# A nanobody against a methylated-DNA–protein-cysteine S-methyltransferase

The target was a methylated-DNA–[protein]-cysteine S-methyltransferase from Methanosarcinales, possibly one domain of a larger protein. Enzymes of this family repair DNA by transferring a methyl group from a damaged base to one of their own cysteines.

The site was mostly helical. An N-terminal helix and a helix toward the C-terminus presented a mixture of hydrophobic and charged side chains, with loop residues alongside. The binder was a nanobody (VHH) of 118 residues. All structures here were computed, so every effect on binding should be read as a prediction rather than a measurement.

Target sequence: MDERKKLNDLVRYFSGEVIDFSYYEVDLSYLSDFEQKVLLEARKIPYGSVVTYSMLAEQIGQPGAARAVGNALRKNPTLVVIPCHRVVAKNGIGGYVLGVDAKRRLLELERRGLRHKAGRTLMGGRTV

Starting nanobody: EVQLQESGGGLVQAGGSLRLSCAASGSISGALLVGWYRQAPGKQREVVAVIIHGSKRDYVDSVKGRFTISRDNAKNTVYLQMNSLKPEDTAVYYCNVIYRSDGVTEEWGKGTLVTVSS

Co-folded model of the target and the binder:
Amino acid sequence: MDERKKLNDLVRYFSGEVIDFSYYEVDLSYLSDFEQKVLLEARKIPYGSVVTYSMLAEQIGQPGAARAVGNALRKNPTLVVIPCHRVVAKNGIGGYVLGVDAKRRLLELERRGLRHKAGRTLMGGRTV
Amino acid sequence: EVQLQESGGGLVQAGGSLRLSCAASGSISGALLVGWYRQAPGKQREVVAVIIHGSKRDYVDSVKGRFTISRDNAKNTVYLQMNSLKPEDTAVYYCNVIYRSDGVTEEWGKGTLVTVSS
Repeated sequence: MDERKKLNDLVRYFSGEVIDFSYYEVDLSYLSDFEQKVLLEARKIPYGSVVTYSMLAEQIGQPGAARAVGNALRKNPTLVVIPCHRVVAKNGIGGYVLGVDAKRRLLELERRGLRHKAGRTLMGGRTV
Repeated sequence: EVQLQESGGGLVQAGGSLRLSCAASGSISGALLVGWYRQAPGKQREVVAVIIHGSKRDYVDSVKGRFTISRDNAKNTVYLQMNSLKPEDTAVYYCNVIYRSDGVTEEWGKGTLVTVSS
């Protein structure tokens, strides 16, 4: 994988551009089957959208596993590229490996990125 | 608004080392991304190394193992340690930070010239 392209896209993302990281290869083979399912499902959450831990658990066929989903998300090897910051608690923002402040800032960055795109978007319909 | 000033560049022979510094006029402890960039003559400015929210450091392949990005939040300073320098590393080096959640980047500084002679 060309690290220059990934770093350029990360810089553009942090500059407020809408970037789709779903095409980057990630190696999850060292993780359990459950952990892989969680991280791969999190990759499907669109830019500027969020899902809850419970919803993600349901999406992988494991209703009631919200806490285990959260634990699996902490094993994310590539922050931002796998967008675990887009998974939130029902009653608040939830945790994040870089802290709640970082998570809030990433979510706000994405909300503003959508506004600058002046975009009609075909996202899943949730915003923070 | 944070102002950035790069220093530490100079003329060095291939195989040598330099340490670049980037002094920020305000706190960088809350920066979402801290980066070093370079612009060689006739080329576009390109990213060299980044720190994502103070934890993950990533580098372009051409500098991995030779360059180290770091920061000292107490001094509001970002560093780039450059070892085993090559003529291809010749460029003006810039730092930048993305400090705000609104995605506004700070204005670029003047940079610091690194010239690596063979």

Residues are numbered sequentially along each chain, without an antibody numbering scheme. Each variant was made from the best design so far, called the parent, and compared with it.

In the starting model, the binder's L32 and L33 (CDR1), I52 (CDR2) and I98 (CDR3) gathered around the target's F14. The binder's framework lay along the N-terminal helix, while its CDR3 reached the target's R105, E108 and R112.

## CDR2 and CDR1 around the N-terminal helix

The short version for I52G: likely much worse binding. The binder's I52 had rested against the target's F14, and with glycine there the nanobody could not be placed reliably on the target. Glycine removes the side chain and loosens the backbone, so the replacement probably cost both hydrophobic contact and support for CDR2.

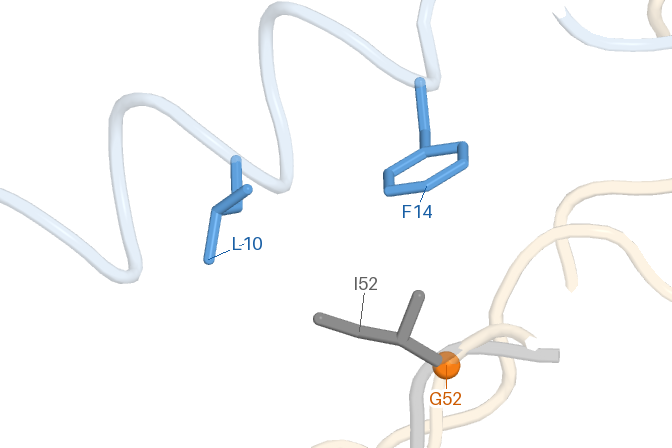
I52G is overlaid on the parent's pose near L10 and F14, with the old side chain in gray, the new residue in orange and target residues in blue. Each close-up shows one of several predicted models, with close polar atoms joined by dashes; some don't hold up in repeat predictions, and the text doesn't count them.

D58L may have left the binder about as potent as the parent at binding the target. In this CDR2 position, aspartate and leucine both lay against the target's L7. Leucine is the more natural neighbor for another leucine, but it reached no new partner, and the starting design remained the parent.

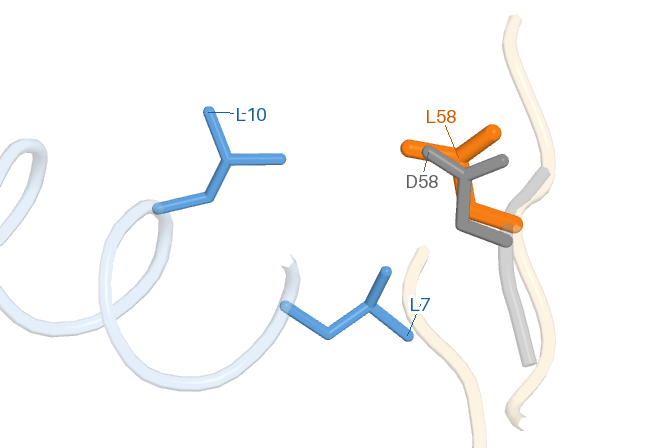
D58L is shown with the target's L7 and L10.

Against the parent, the K56V variant roughly tied on predicted affinity. The CDR2 lysine had only grazed the target's loop residues P77 and T78. Valine instead met the target's L98, and the binder's D58 formed a salt bridge with the target's K6. These new contacts brought no clear benefit, and the replacement was not kept.

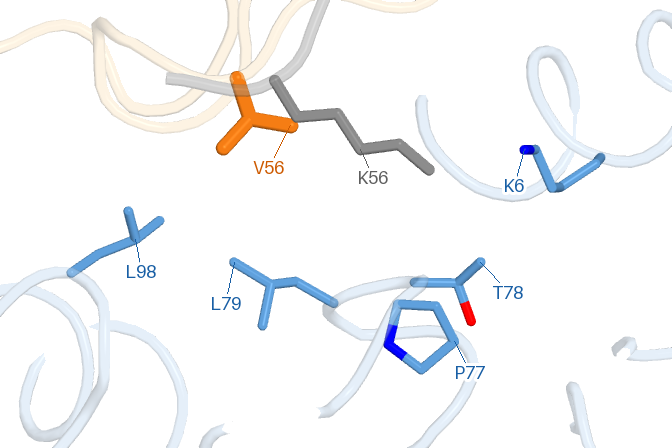
K56V is shown with the target's K6, P77, T78, L79 and L98.

The thing to know about L33Y is that it was predicted to weaken the interaction greatly. The CDR1 leucine had been one of the side chains touching the target's F14, and the tyrosine variant gave no dependable binding arrangement. A rigid ring with a polar tip may have been hard to accommodate in that hydrophobic cluster.

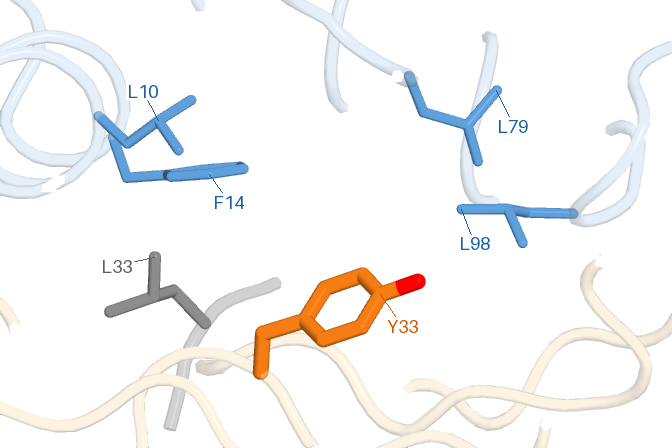
L33Y is shown with the target's L10, F14, L79 and L98.

## CDR2 and the surface around the target's L98

The short version for K56Y: likely better binding. Where lysine had skimmed the target's P77 and T78, tyrosine lay against L79 and L98 and hydrogen-bonded to the backbone of L79. Elsewhere, the binder's H53 gained a hydrogen bond to the target's D101, and the binder's D102 lost contact with the target's R112.

The salt bridge from the binder's D58 to the target's K6 also appeared. However, both that bridge and contact with the target's L98 had come with valine, to no advantage. Reaching L79 therefore seemed a likelier explanation, with tyrosine offering a ring for its side chain and a hydroxyl for its backbone. This variant became the parent.

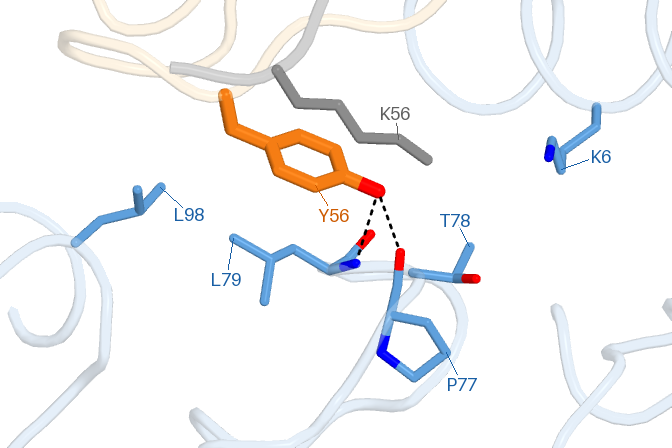
K56Y is shown with the target's K6, P77, T78, L79 and L98.

H53F may have made the binder more potent than the parent at binding the target. The CDR2 histidine had touched the target's A102 and hydrogen-bonded to its D101. Phenylalanine gave up that bond but nestled among the target's F14, L98, A102, R105 and L106, bridging the two helices. The binder's L33 also reached the target's V11, and its R100 no longer sat close to the like-charged target R112. Covering a largely nonpolar patch was apparently worth more than an exposed hydrogen bond, for which water competes. H53F was carried forward alongside K56Y.

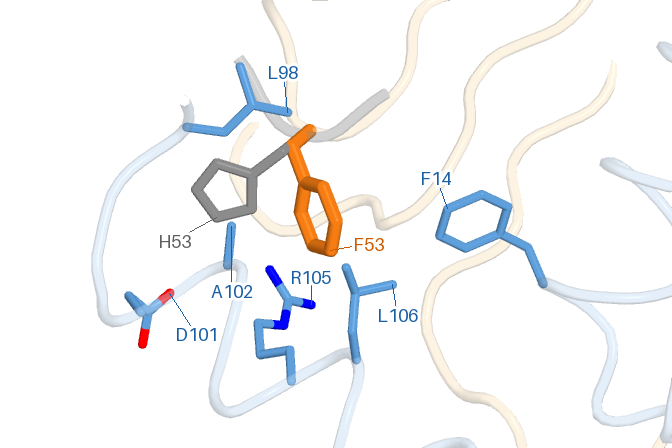
H53F is shown with the target's F14, L98, D101, A102, R105 and L106.

Against the parent, the F53L+Y56F+G103T variant came out about even on predicted affinity. Leucine at 53 kept the hydrophobic partners of phenylalanine but missed the target's R105. Phenylalanine at 56 lost the target's L79 and only brushed P77, while threonine at 103, in CDR3, made no lasting contact where glycine had skimmed the target's S15.

Elsewhere, the binder's I52 gained the target's L10, its V47 lost V11, and its R100 again approached R112. Gains and losses may have cancelled, so the replacements could not be judged separately. The tie did suggest that neither F53 nor Y56 was indispensable. The parent was retained.

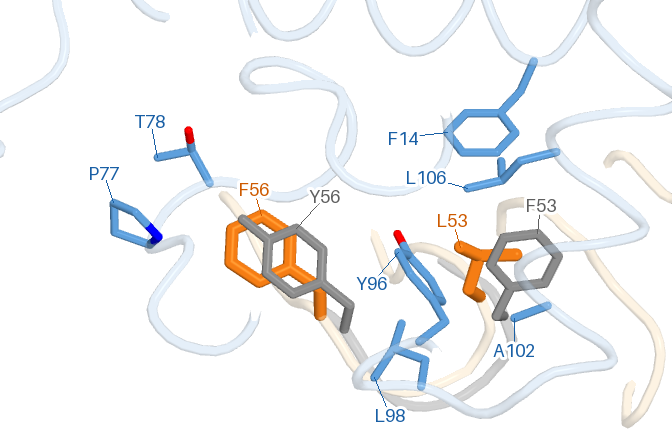
F53L+Y56F is shown with the target's F14, P77, T78, Y96, L98, A102 and L106.

## Positions facing the target's V11, F14 and L98

The thing to know about V50Y is that it sharply weakened the modeled interaction. The CDR2 valine had made only glancing contact with the target's V11, and with tyrosine no convincing pose emerged. Light contact need not mean spare room: a large ring here may have crowded the N-terminal helix or neighboring binder side chains.

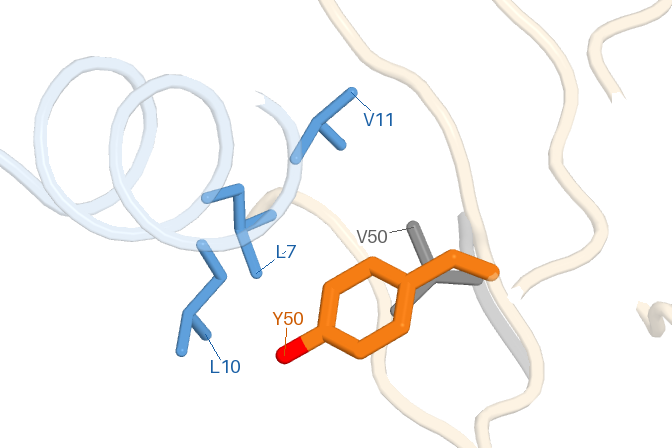
V50Y is shown with the target's L7, L10 and V11.

The short version for S55T: likely no real change in binding. Serine and threonine both sat at the fringe of the target's L98. The extra methyl group in CDR2 apparently found little to cover, and the replacement was not kept.

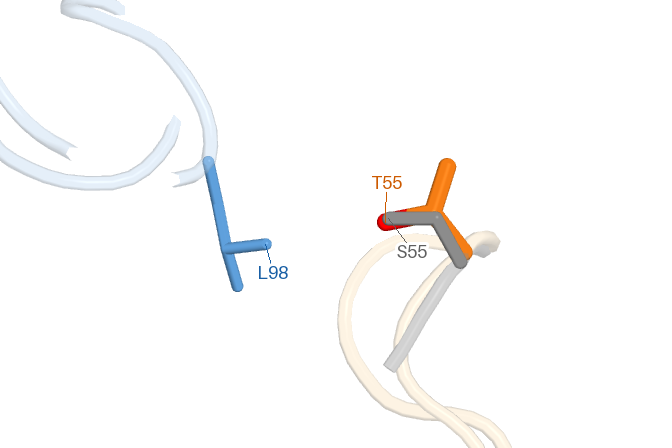
S55T is shown with the target's L98.

L33T+S55Y+Y99L may have rendered the binder far less potent than the parent at binding the target. The binder's L33 had lain against the target's V11 and F14, whereas S55 and the CDR3 residue Y99 had only brushed the target's L98 and R105, respectively. The variant had no reliable pose. A smaller, more polar residue at 33 was a plausible cause, but the added bulk at 55 or the lost ring at 99 could also have been responsible.

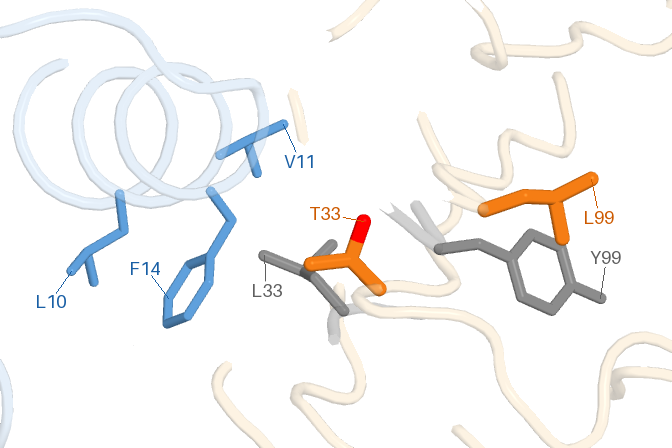
The L33T and Y99L replacements are shown with the target's L10, V11 and F14.

Against the parent, the L33W variant lost heavily on predicted affinity. Tryptophan kept leucine's contacts with the target's V11 and F14 and added L10, so the contacts alone did not explain the loss. Taken with L33Y, the result suggested a space that fitted leucine but could not take a large ring without strain.

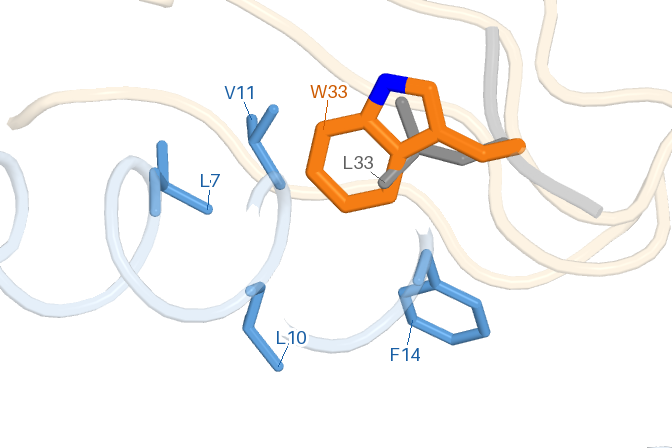
L33W is shown with the target's L7, L10, V11 and F14.

The thing to know about D58L, now made in a parent carrying H53F+K56Y, is that it was predicted to strengthen the interaction. In this parent, the binder's D58 touched the target's L7 and formed a salt bridge with K6, but also lay near the negatively charged E3. Leucine kept the L7 contact and shed both charge interactions. The binder's Y56 recovered its hydrogen bond to the backbone of the target's L79, while its V47 lost contact with V11.

The same replacement had been neutral in the starting design, which showed no such closeness to the target's E3 and had no tyrosine at 56. Its value therefore seemed to depend on context, perhaps through relieved repulsion or a better-seated CDR2. This variant became the parent.

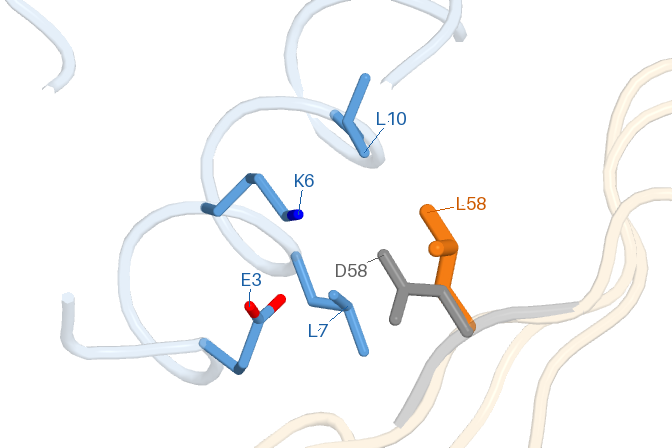
D58L is shown with the target's E3, K6, L7 and L10.

## CDR3, the other loops and the helix bearing R112

The short version for G103E: likely little or no change in binding. Neither glycine nor glutamate at this CDR3 position held a persistent contact with the target. The new charge presumably faced solvent, and the parent stayed as it was.

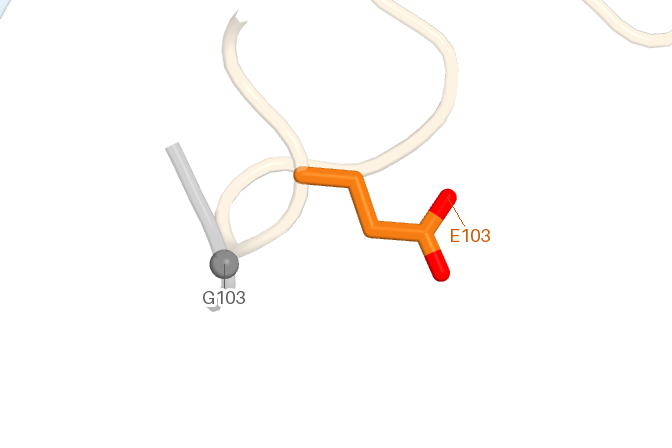
G103E is shown with no target residue near enough to be drawn.

L32K+Y56H+Y99F may have left the binder much less potent than the parent at binding the target. The binder's L32 had rested on the target's F14 and R105, whereas lysine merely grazed F14 and L109. Histidine at 56 lost tyrosine's backbone hydrogen bond and its hold on the target's L79 and L98. Phenylalanine at 99 lost a faint contact with the target's R105. Putting a positive charge beside a hydrophobic cluster and an arginine looked unfavorable, as did losing the loop contacts, but the damage could not be assigned to one replacement.

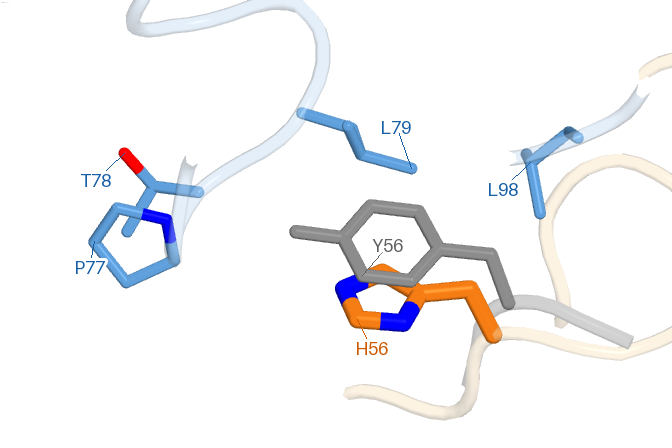
The Y56H replacement is shown with the target's P77, T78, L79 and L98.

Against the parent, the R100M variant was about level on predicted affinity. The CDR3 arginine had lacked a stable partner, while methionine lay along the target's E108, L109 and R112. The binder's S101 and D102 gained backbone hydrogen bonds with the target's R112, although S101 lost contact with L109. A flexible, uncharged side chain should suit a leucine flanked by the aliphatic stems of charged residues, yet the richer contacts gave no clear gain. The parent was retained.

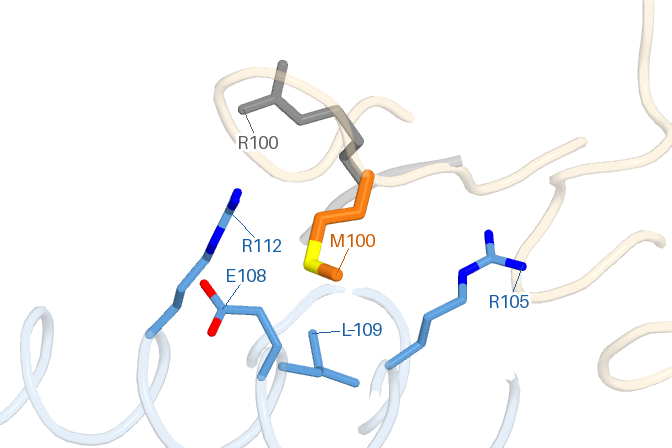
R100M is shown with the target's R105, E108, L109 and R112.

The thing to know about V34M+R100M+G103E is that it strengthened the predicted interaction. The binder's M100 lay along the target's E108, L109 and R112 as before, and now reached R105 too. Its S101 and D102 again formed backbone hydrogen bonds with R112, and S101 again let go of L109. The binder's E103, unlike the glycine it replaced, came lightly against the target's oppositely charged R112.

Position 34, in CDR1, had no sustained target contact as either valine or methionine. R100M and G103E had each been neutral alone, and V34M was never tested alone. The gain could thus have reflected cooperation within CDR3, an indirect effect of M34, or both. All three replacements were kept.

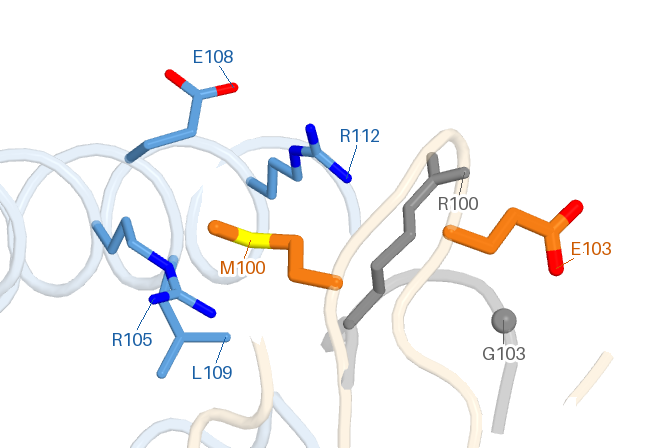
R100M+G103E is shown with the target's R105, E108, L109 and R112.

## What the target wants from a binder

The best design overall carried V34M+H53F+K56Y+D58L+R100M+G103E. It was predicted to bind far better than the starting nanobody, and its interface was modeled with confidence.

Final nanobody: EVQLQESGGGLVQAGGSLRLSCAASGSISGALLMGWYRQAPGKQREVVAVIIFGSYRLYVDSVKGRFTISRDNAKNTVYLQMNSLKPEDTAVYYCNVIYMSDEVTEEWGKGTLVTVSS

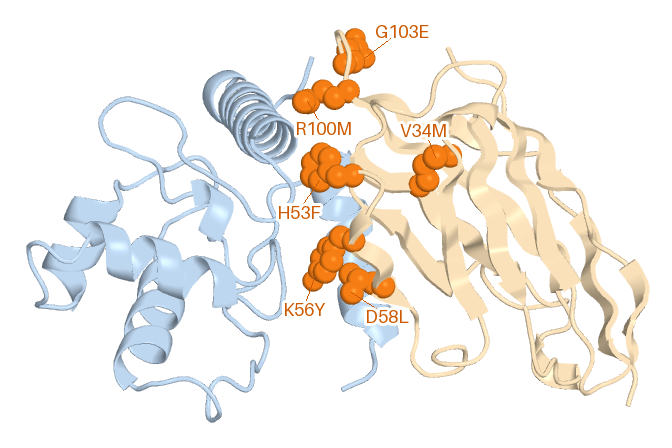
The final complex is shown with the target in pale blue, the binder in pale orange and the side chains that differ from the start as orange spheres.

The predictions favored a close-fitting hydrophobic cluster around the target's F14, supplied by the binder's L32, L33, I52 and I98. Beside it, they favored a sizeable nonpolar residue at binder position 53 to span the helices: phenylalanine improved on histidine, and leucine was tolerated in one combination. Tyrosine was the preferred residue at 56, where it reached the target's L79 and L98. Once F53 and Y56 were present, leucine at 58 suited the target's L7 better than aspartate.

At the edges, the best model retained a salt bridge from the binder's E46 to the target's R4 and a backbone hydrogen bond from its G30 to the target's R105. Methionine at binder position 100 covered the helix around the target's L109, but was favored only together with M34 and E103.

The predictions argued against glycine at binder position 52 and large aromatic rings at 33 or 50. Threonine at 33, lysine at 32 and histidine at 56 warranted caution, although each appeared only within a poorly performing combination. Overall, the models favored nonpolar side chains sized to the available space, and additional contacts did not by themselves mean tighter predicted binding.